Sequence changes in a 69-residue minibinder directed at tetratricopeptide repeat protein 36

The target was tetratricopeptide repeat protein 36 from Hymenoptera, possibly a single domain of it. Structures and binding outcomes alike were computed; none was measured at the bench.

Target sequence: MNKLSEHDKVILDTIFDPLQPLGIDSNPGRIFNEPIEAEDDPELNEEVKEILKRAIVFSENGKFDEAFELFEKARVKAPRSASVLNDRAQALRLAGKSNEALADLNLAVEYSGGRGKAGVQALCQRAALYRFLEKDDEAREDFAKAAEQGSGFAKSQLVAMNPYAAMCNAMLHKITMEACKK

Starting binder sequence: SGMTMWETLEMMSEEEREKYLEFILKYLNELLEAYEDQYDSETNPEDKEVLGEIISRIKDKIRVVEKLL

The predicted pose of the binder on its target:
């Protein structure tokens, strides 16, 4: 059996994540240009934006209690802002609170109408969360809505969700379950 | 933490590993074709550069999988 170089073994670990080395797993839209029409979010003023900046820093440092306290302040000041909900959902995903993140993203899609920068961000985040939850049909639907609005990230994700990816996942899951048996 | 892909492939029988790698190769070839189509139609130079990097990495993955078959 041929041995692979260490570099080639690293390549193997990225097979099913075509965008992973580009750092997009926590912010799905940051790599591609997103030519999306200006959003209208009148509640997202400078005070709320500053609160969100501080909350994001706390969440990135793993200080989730402090982050969620600030997100709640932002929610009170901007109760219908999809941008606030998107930022809190990202922190909730980092904290492993998938159901709460999904609830925030459902509201973000509702409040934005699934349109504009915040709506496309909510759709892409919810789609990524649906993929994590192994709900590929729901993920594909949200990526399709975002792609219709010009999201290059969503277009790329739809490409990556081809039928051979599902076959590979199913086969790997079967082998992993067999390995867990004695 | 988690098991690496190399370790996972080593757990498989030779027959299972060959079949799995062939599925991976089909996945990668479909992915490559789709990204090359997107690259050819893309007019934004920053996005085209990103697509080119994605294509280059897919080609590297194909080369590695082919070494194991």
């Amino acid at each position: 059996m041929n041995k692979l170089s260490e570099h080639d073994k690293v390549i193997l670990d990225t097979i099913f994540d075509p965008l992973q080395p580009l750092g997009i797993d926590s912010n799905p839209g940051r790599i591609f240009n997103e030519p999306i029409e200006a959003e209208d979010d009148p509640e997202l003023n400078e005070e709320v934006k500053e609160i969100l900046k501080r909350a994001i820093v706390f969440s990135e440092n793993g200080k989730f209690d402090e982050a969620f306290e600030l997100f709640e302040k932002a929610r009170v000041k901007a109760p219908r802002s999809a941008s606030v909900l998107n930022d809190r959902a990202q922190a909730l995903r980092l904290a492993g609170k998938s159901n709460e993140a999904l609830a925030d993203l459902n509201l973000a899609v509702e409040y934005s109408g699934g349109r504009g920068k915040a709506g496309v961000q909510a759709l892409c985040q919810r789609a990524a969360l649906y993929r994590f939850l192994e709900k590929d049909d729901e993920a594909r639907e949200d990526f399709a809505k975002a792609a219709e609005q010009g999201s290059g990230f969503a277009k790329s994700q739809l490409v990556a969700m081809n039928p051979y990816a599902a076959m590979c996942n199913a086969m790997l899951h079967k082998i992993t379950m067999e390995a867990c048996k004695k | 933490s988690g098991m690496t892909m190399w370790e996972t492939l080593e757990m498989m029988s030779e027959e299972e590993r060959e079949k799995y790698l062939e599925f991976i190769l089909k996945y990668l070839n479909e992915l490559l074709e789709a990204y090359e189509d997107q690259y050819d139609s893309e007019t934004n130079p920053e996005d085209k550069e990103v697509l080119g990097e994605i294509i280059s990495r897919i080609k590297d993955k194909i080369r590695v999988v082919e070494k194991l078959l």

The first design, T4K, was built on the starting binder, which served as the current lead. Binder Thr4 lies in the loop before helix 1 and made only marginal contact with target Asp13. The thing to know about T4K is that it was predicted to leave the interaction with the target essentially alone, and the lead stayed as it was. Lys4 remained just as marginal to Asp13. The opposite charges could in principle attract, but the modelled contact was probably too slight to matter.

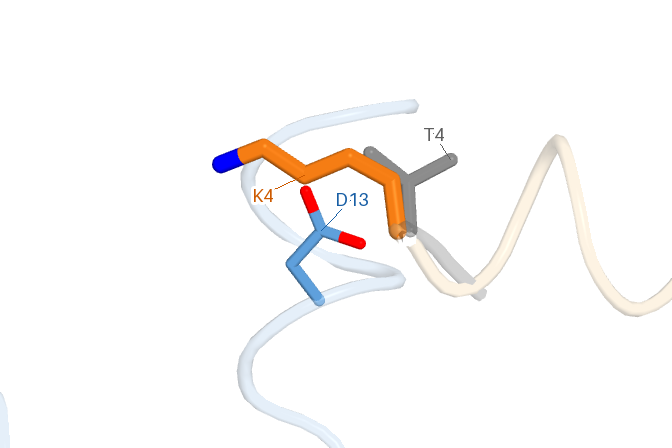
Close-up of T4K with target Asp13 drawn; the old side chain is gray, the new one orange and the target's residues blue. These views use one predicted model apiece and draw its polar contacts as dashes; the description keeps to bonds found in a majority of the models.

The next design, L51Q, was also made on the starting binder. Leu51, on binder helix 3, rested against target Phe32. With L51Q, the predicted hold of the binder on the target was about the same, and Leu51 was kept. Gln51 still touched Phe32, and binder Asp47 gained a contact with that ring while Val50 lost one with Ile31. The retained contact suggests that this spot does not strictly require a nonpolar side chain.

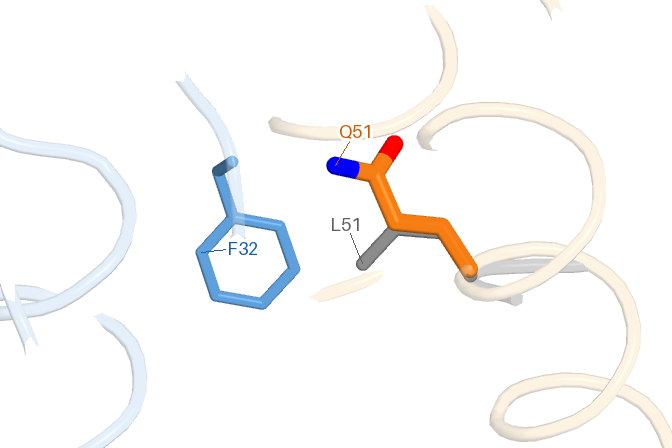
Close-up of L51Q with target Phe32 drawn, the old binder laid onto the new pose.

Y27W changed a residue in the middle of binder helix 2. Tyr27 touched target Ile15, Phe16, Ala160, Asn162, Tyr164 and Ala165. Regarding the target, the Y27W variant was predicted to be a better binder than the current lead, and it became the new lead. Trp27 contacted Phe16, Ala160 and Pro163, and its side chain hydrogen-bonded to the backbone of Val159. The larger aromatic surface, together with that hydrogen bond, probably suited this mixed nonpolar and backbone-lined patch, although fewer target residues were touched.

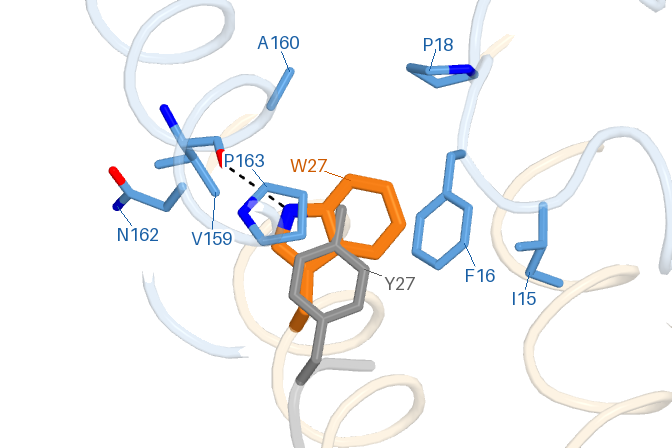
Close-up of Y27W with target Ile15, Phe16, Pro18, Val159, Ala160, Asn162 and Pro163 drawn.

Q38E was made on the lead carrying Trp27. Gln38, near the end of binder helix 2, lay against target Gly152 and hydrogen-bonded to Ser156. Affinity annotation (Q38E): a large predicted decline from the current lead, which was retained. The variant's binding arrangement was not predicted with confidence, so no new contacts can be described. Exchanging a neutral amide for a negative charge is the likely source of the trouble.

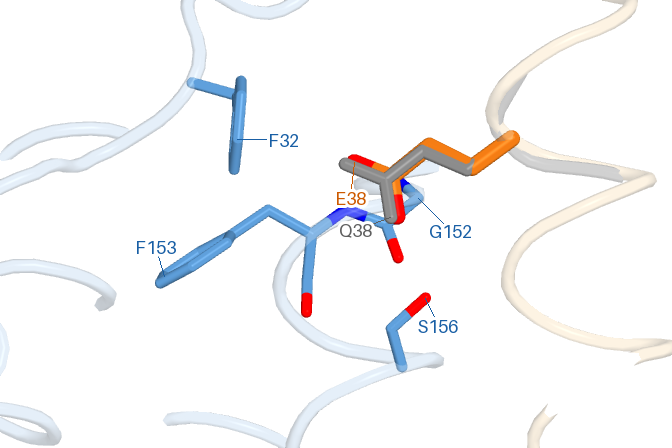
Close-up of Q38E with target Phe32, Gly152, Phe153 and Ser156 drawn, the variant laid onto the earlier design's pose.

Q38R changed the same residue in the same lead, again replacing the side chain that touched Gly152 and hydrogen-bonded to Ser156. We would call Q38R a predicted loser for binding the target, and Gln38 stayed. Arg38 hydrogen-bonded instead to the backbone of Val159, and the contact between binder Leu51 and target Phe32 disappeared. The longer, positively charged side chain probably could not replace what the neutral amide had provided.

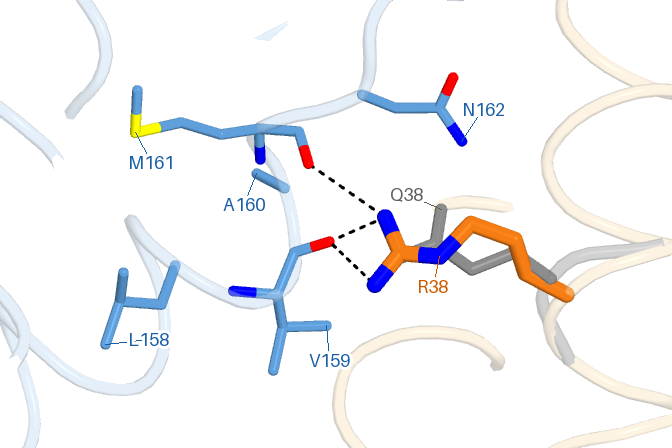
Close-up of Q38R with target Leu158, Val159, Ala160, Met161 and Asn162 drawn, the old binder laid onto the new pose.

E10D shortened an acidic side chain on binder helix 1 of the current lead, where Glu10 touched target Met1. The thing to know about E10D is that it was predicted to leave the strength of the interaction about where it was; the lead kept Glu10. Asp10 still touched Met1, and binder Gln38 gained a contact with target Phe153. Because the charge was preserved and the contact survived, little difference would be expected.

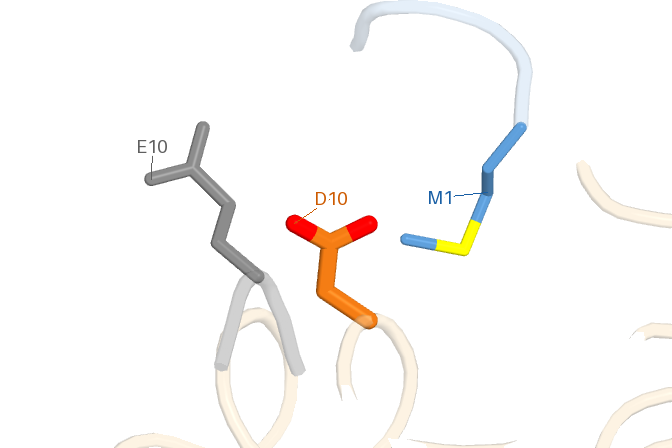
Close-up of E10D with target Met1 drawn.

E42Q altered the loop between binder helices 2 and 3. In the current lead, Glu42 made only marginal contact with target Asn33. With E42Q, the predicted hold of the binder on the target tightened, and Gln42 was carried forward. The Gln42 side chain hydrogen-bonded to the backbone of Asn33, while nearby binder Asp47 gained hydrogen bonds to both the backbone and the side chain of that same residue. A neutral amide probably fits this polar stretch better than a negative charge does.

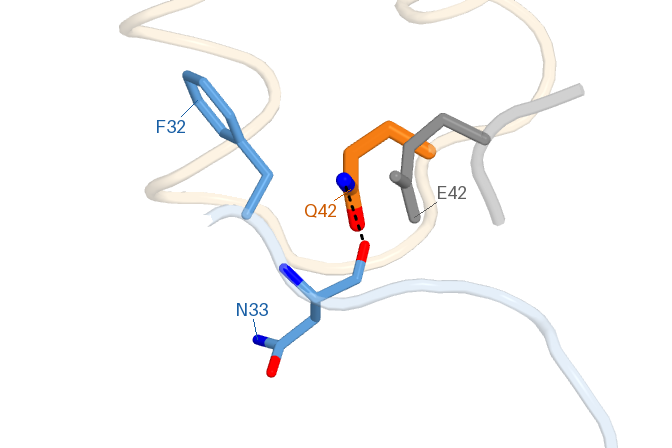
Close-up of E42Q with target Phe32 and Asn33 drawn.

V50K was made on the lead that now held Trp27 and Gln42. Val50, on binder helix 3, lay against target Phe32. Regarding the target, the V50K variant was predicted to be a better binder than the current lead, and Lys50 was adopted. It still touched Phe32. Elsewhere, binder Leu31 and Ile58 gained contacts with target Leu19, and Arg57 hydrogen-bonded to the Leu19 backbone, while Asp47 lost its hydrogen bond to the Asn33 side chain. The contacts at position 50 do not explain the gain; the additions around Leu19 may contribute.

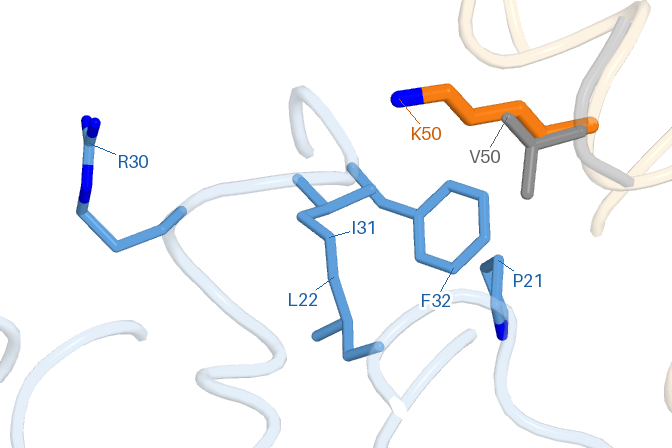
Close-up of V50K with target Pro21, Leu22, Arg30, Ile31 and Phe32 drawn.

T4S returned to the loop before binder helix 1, where Thr4 in the current lead remained marginal to target Asp13. Affinity annotation (T4S): no clear predicted departure from the current lead, which was left unchanged. Ser4 was equally marginal to Asp13. Both side chains are small and carry a hydroxyl, so a similar result is unsurprising.

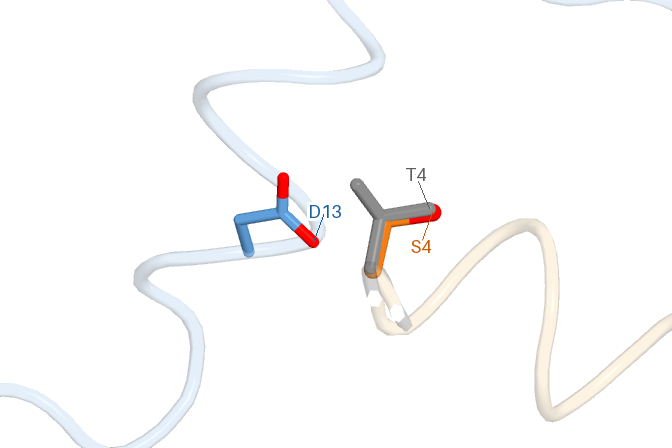
Close-up of T4S with target Asp13 drawn.

D47M replaced an acidic residue on binder helix 3 of the current lead. Asp47 touched target Phe32 and hydrogen-bonded to the backbone of Asn33. We would call D47M a predicted loser for binding the target, and Asp47 was kept. Met47 made only marginal contact with Arg30, and binder Lys50 and Leu51 both lost Phe32. New hydrogen bonds from binder Tyr35 to Gln20 and from Gln38 to the Gly152 backbone evidently did not compensate. Methionine cannot supply the hydrogen bond that the aspartate side chain made, which is the likely problem.

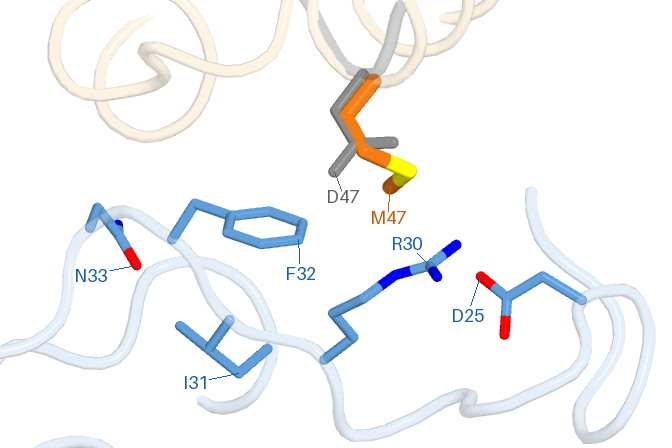
Close-up of D47M with target Asp25, Arg30, Ile31, Phe32 and Asn33 drawn.

W6Y + N44D combined two changes in the current lead. Trp6, on binder helix 1, touched target Met1, Lys3, Leu4, Lys9 and Leu12; Asn44, in the loop before helix 3, was marginal to Asn33. The thing to know about W6Y + N44D is that together they were predicted to strengthen the interaction with the target, and both were carried forward. Tyr6 kept all of those contacts except Lys3, and its side chain hydrogen-bonded to the backbone of Asn2. Asp44 came marginally near Arg30 as well as Asn33. The tyrosine hydroxyl and the new negative charge near Arg30 could each have helped, but the pair does not separate their effects.

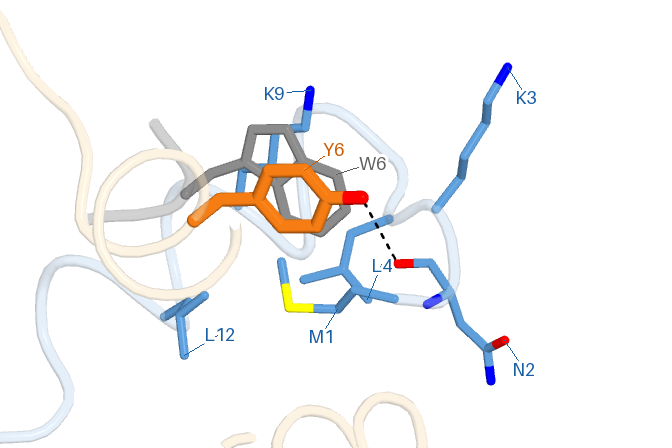
Close-up of W6Y with target Met1, Asn2, Lys3, Leu4, Lys9 and Leu12 drawn.

W27I + L51M was made on the lead that included Tyr6 and Asp44. Trp27 touched target Phe16, Ala160 and Ala165 and hydrogen-bonded to the Val159 backbone; Leu51 touched Phe32. With W27I + L51M, the predicted hold of the binder on the target loosened greatly, and neither change was kept. Ile27 retained only Ala165, whereas Met51 still met Phe32. Binder Tyr35 and Gln38 also lost hydrogen bonds to Gln157 and Ser156. Loss of the large aromatic side chain is a plausible cause, but the two changes were not tested apart.

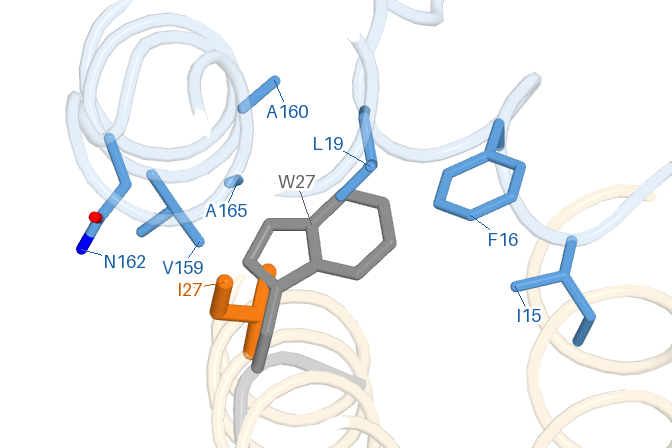
Close-up of W27I with target Ile15, Phe16, Leu19, Val159, Ala160, Asn162 and Ala165 drawn.

K61Y changed a residue on binder helix 3 of the current lead. Lys61 touched target Ile11 and Ile15 and hydrogen-bonded to the backbones of Thr14 and Ile15. Regarding the target, the K61Y variant was predicted to be a worse binder than the current lead, so Lys61 remained. Tyr61 touched Ile11, Thr14, Ile15 and Leu22 and hydrogen-bonded to the Leu22 backbone, while binder Trp27 exchanged Phe16 for Leu22. The added contacts apparently did not offset the loss of the lysine's own hydrogen bonds.

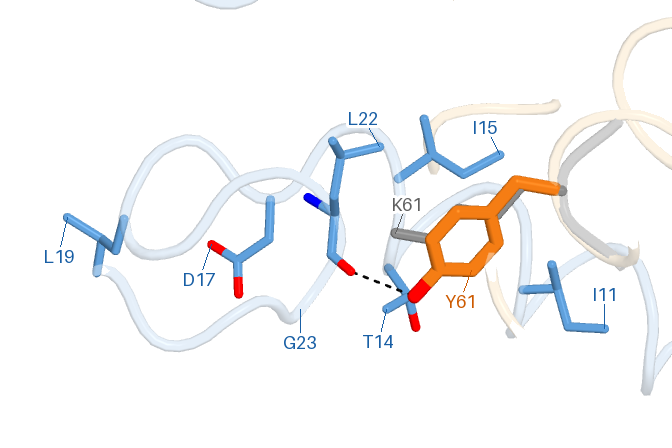
Close-up of K61Y with target Ile11, Thr14, Ile15, Asp17, Leu19, Leu22 and Gly23 drawn.

Q42R revisited the loop after binder helix 2, where Gln42 in the current lead hydrogen-bonded to the backbone of target Asn33. Affinity annotation (Q42R): a predicted decline from the current lead, which kept Gln42. Arg42 preserved that hydrogen bond, formed a salt bridge with Glu34 and touched Phe32, Glu34 and Pro35. At a distance, binder Ile24 lost Cys168 and Tyr35 lost Leu19. The contacts at position 42 do not explain the result.

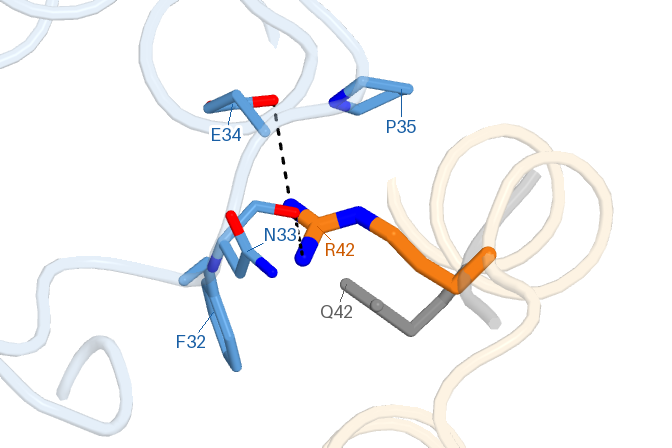
Close-up of Q42R with target Phe32, Asn33, Glu34 and Pro35 drawn.

Q38E was then made again, this time on the updated lead, in which Gln38 touched target Gly152 and Phe153 and hydrogen-bonded to Ser156. We would call Q38E in this background a heavy predicted loser for binding the target, and the lead was unchanged. Here Glu38 could be placed: it touched Phe32 and hydrogen-bonded to the Asn33 backbone, having left Gly152, Phe153 and Ser156. As before, the negative charge appears to be a poor substitute for the neutral amide.

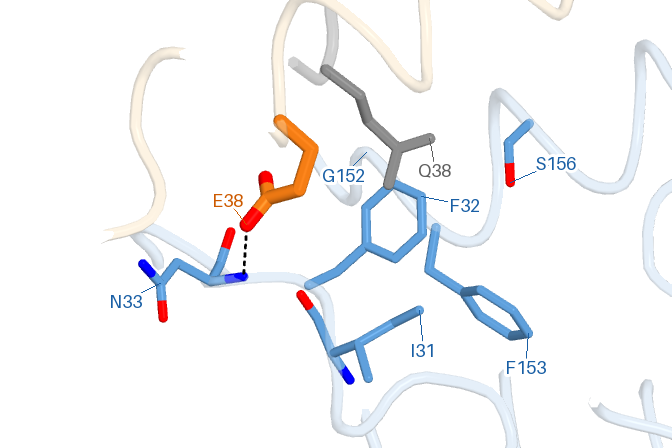
Close-up of Q38E in the updated lead with target Ile31, Phe32, Asn33, Gly152, Phe153 and Ser156 drawn.

A34V enlarged a small side chain on binder helix 2 of the current lead, where Ala34 touched target Ser156. The thing to know about A34V is that it was predicted to weaken the interaction with the target, and Ala34 was retained. Val34 touched Ser156 and also Val159, but binder Tyr35 lost its hydrogen bond to Gln157, Ile24 lost Cys168 and Asp47 lost Phe32. The extra bulk may have disturbed these neighboring interactions.

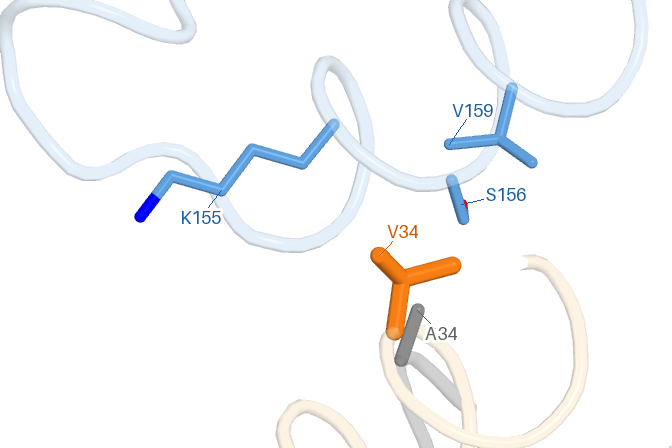
Close-up of A34V with target Lys155, Ser156 and Val159 drawn.

L9N placed a polar side chain on binder helix 1 of the current lead, where Leu9 touched target Met1 and Leu12. With L9N, the predicted hold of the binder on the target loosened greatly, and Leu9 stayed. The variant gave no reliable placement from which to read contacts. A polar amide is probably a poor match for the two nonpolar side chains that Leu9 had met.

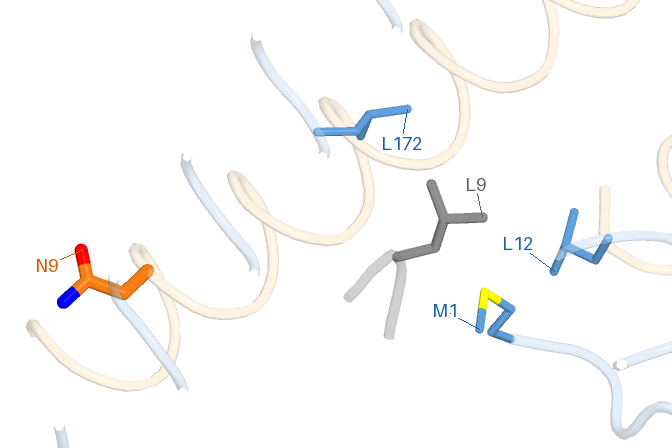
Close-up of L9N with target Met1, Leu12 and Leu172 drawn, the variant laid onto the earlier design's pose.

The overall best design was therefore the one carrying W6Y + Y27W + E42Q + N44D + V50K, predicted to bind far better than the starting binder.

Final binder sequence: SGMTMYETLEMMSEEEREKYLEFILKWLNELLEAYEDQYDSQTDPEDKEKLGEIISRIKDKIRVVEKLL

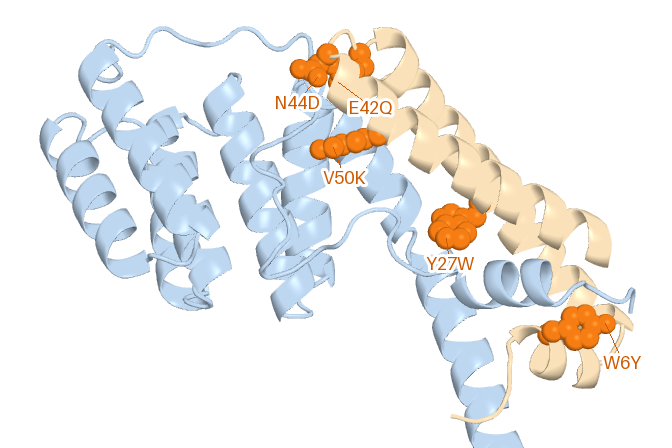
The whole final complex, with the target pale blue, the binder pale orange and the side chains that differ from the start shown as orange spheres.

Taken together, the predictions favor a binder that meets this target with nonpolar and aromatic side chains and adds a few well-placed polar ones. Position 9 favors leucine against target Met1 and Leu12, and asparagine should be avoided there. Position 27 favors tryptophan over tyrosine beside Phe16, Ala160 and the Val159 backbone; isoleucine looked poor, though only alongside L51M. Position 34 favors alanine over the bulkier valine.

Among the polar positions, 38 favors glutamine near Gly152 and Ser156, with glutamate especially unfavorable and arginine also worse. Position 42 likewise favors glutamine over either charged alternative tried, even though arginine gained a salt bridge. Position 47 favors aspartate near Asn33 and Arg30, not methionine, and position 61 favors lysine over tyrosine beside the Thr14 and Ile15 backbones. Lysine was preferred to valine at position 50 for reasons the contacts leave open, since the final model places it close to the like-charged Arg30.

Tyrosine at position 6 and aspartate at 44 were favored only as a pair. Positions 4 and 10 tolerated the conservative or marginal changes tried, and position 51 accepted glutamine as readily as leucine, so they offer little leverage on this evidence. In the final model, binder Arg63 and Lys67 also form salt bridges with target Asp8, but neither was varied, so their importance remains untested.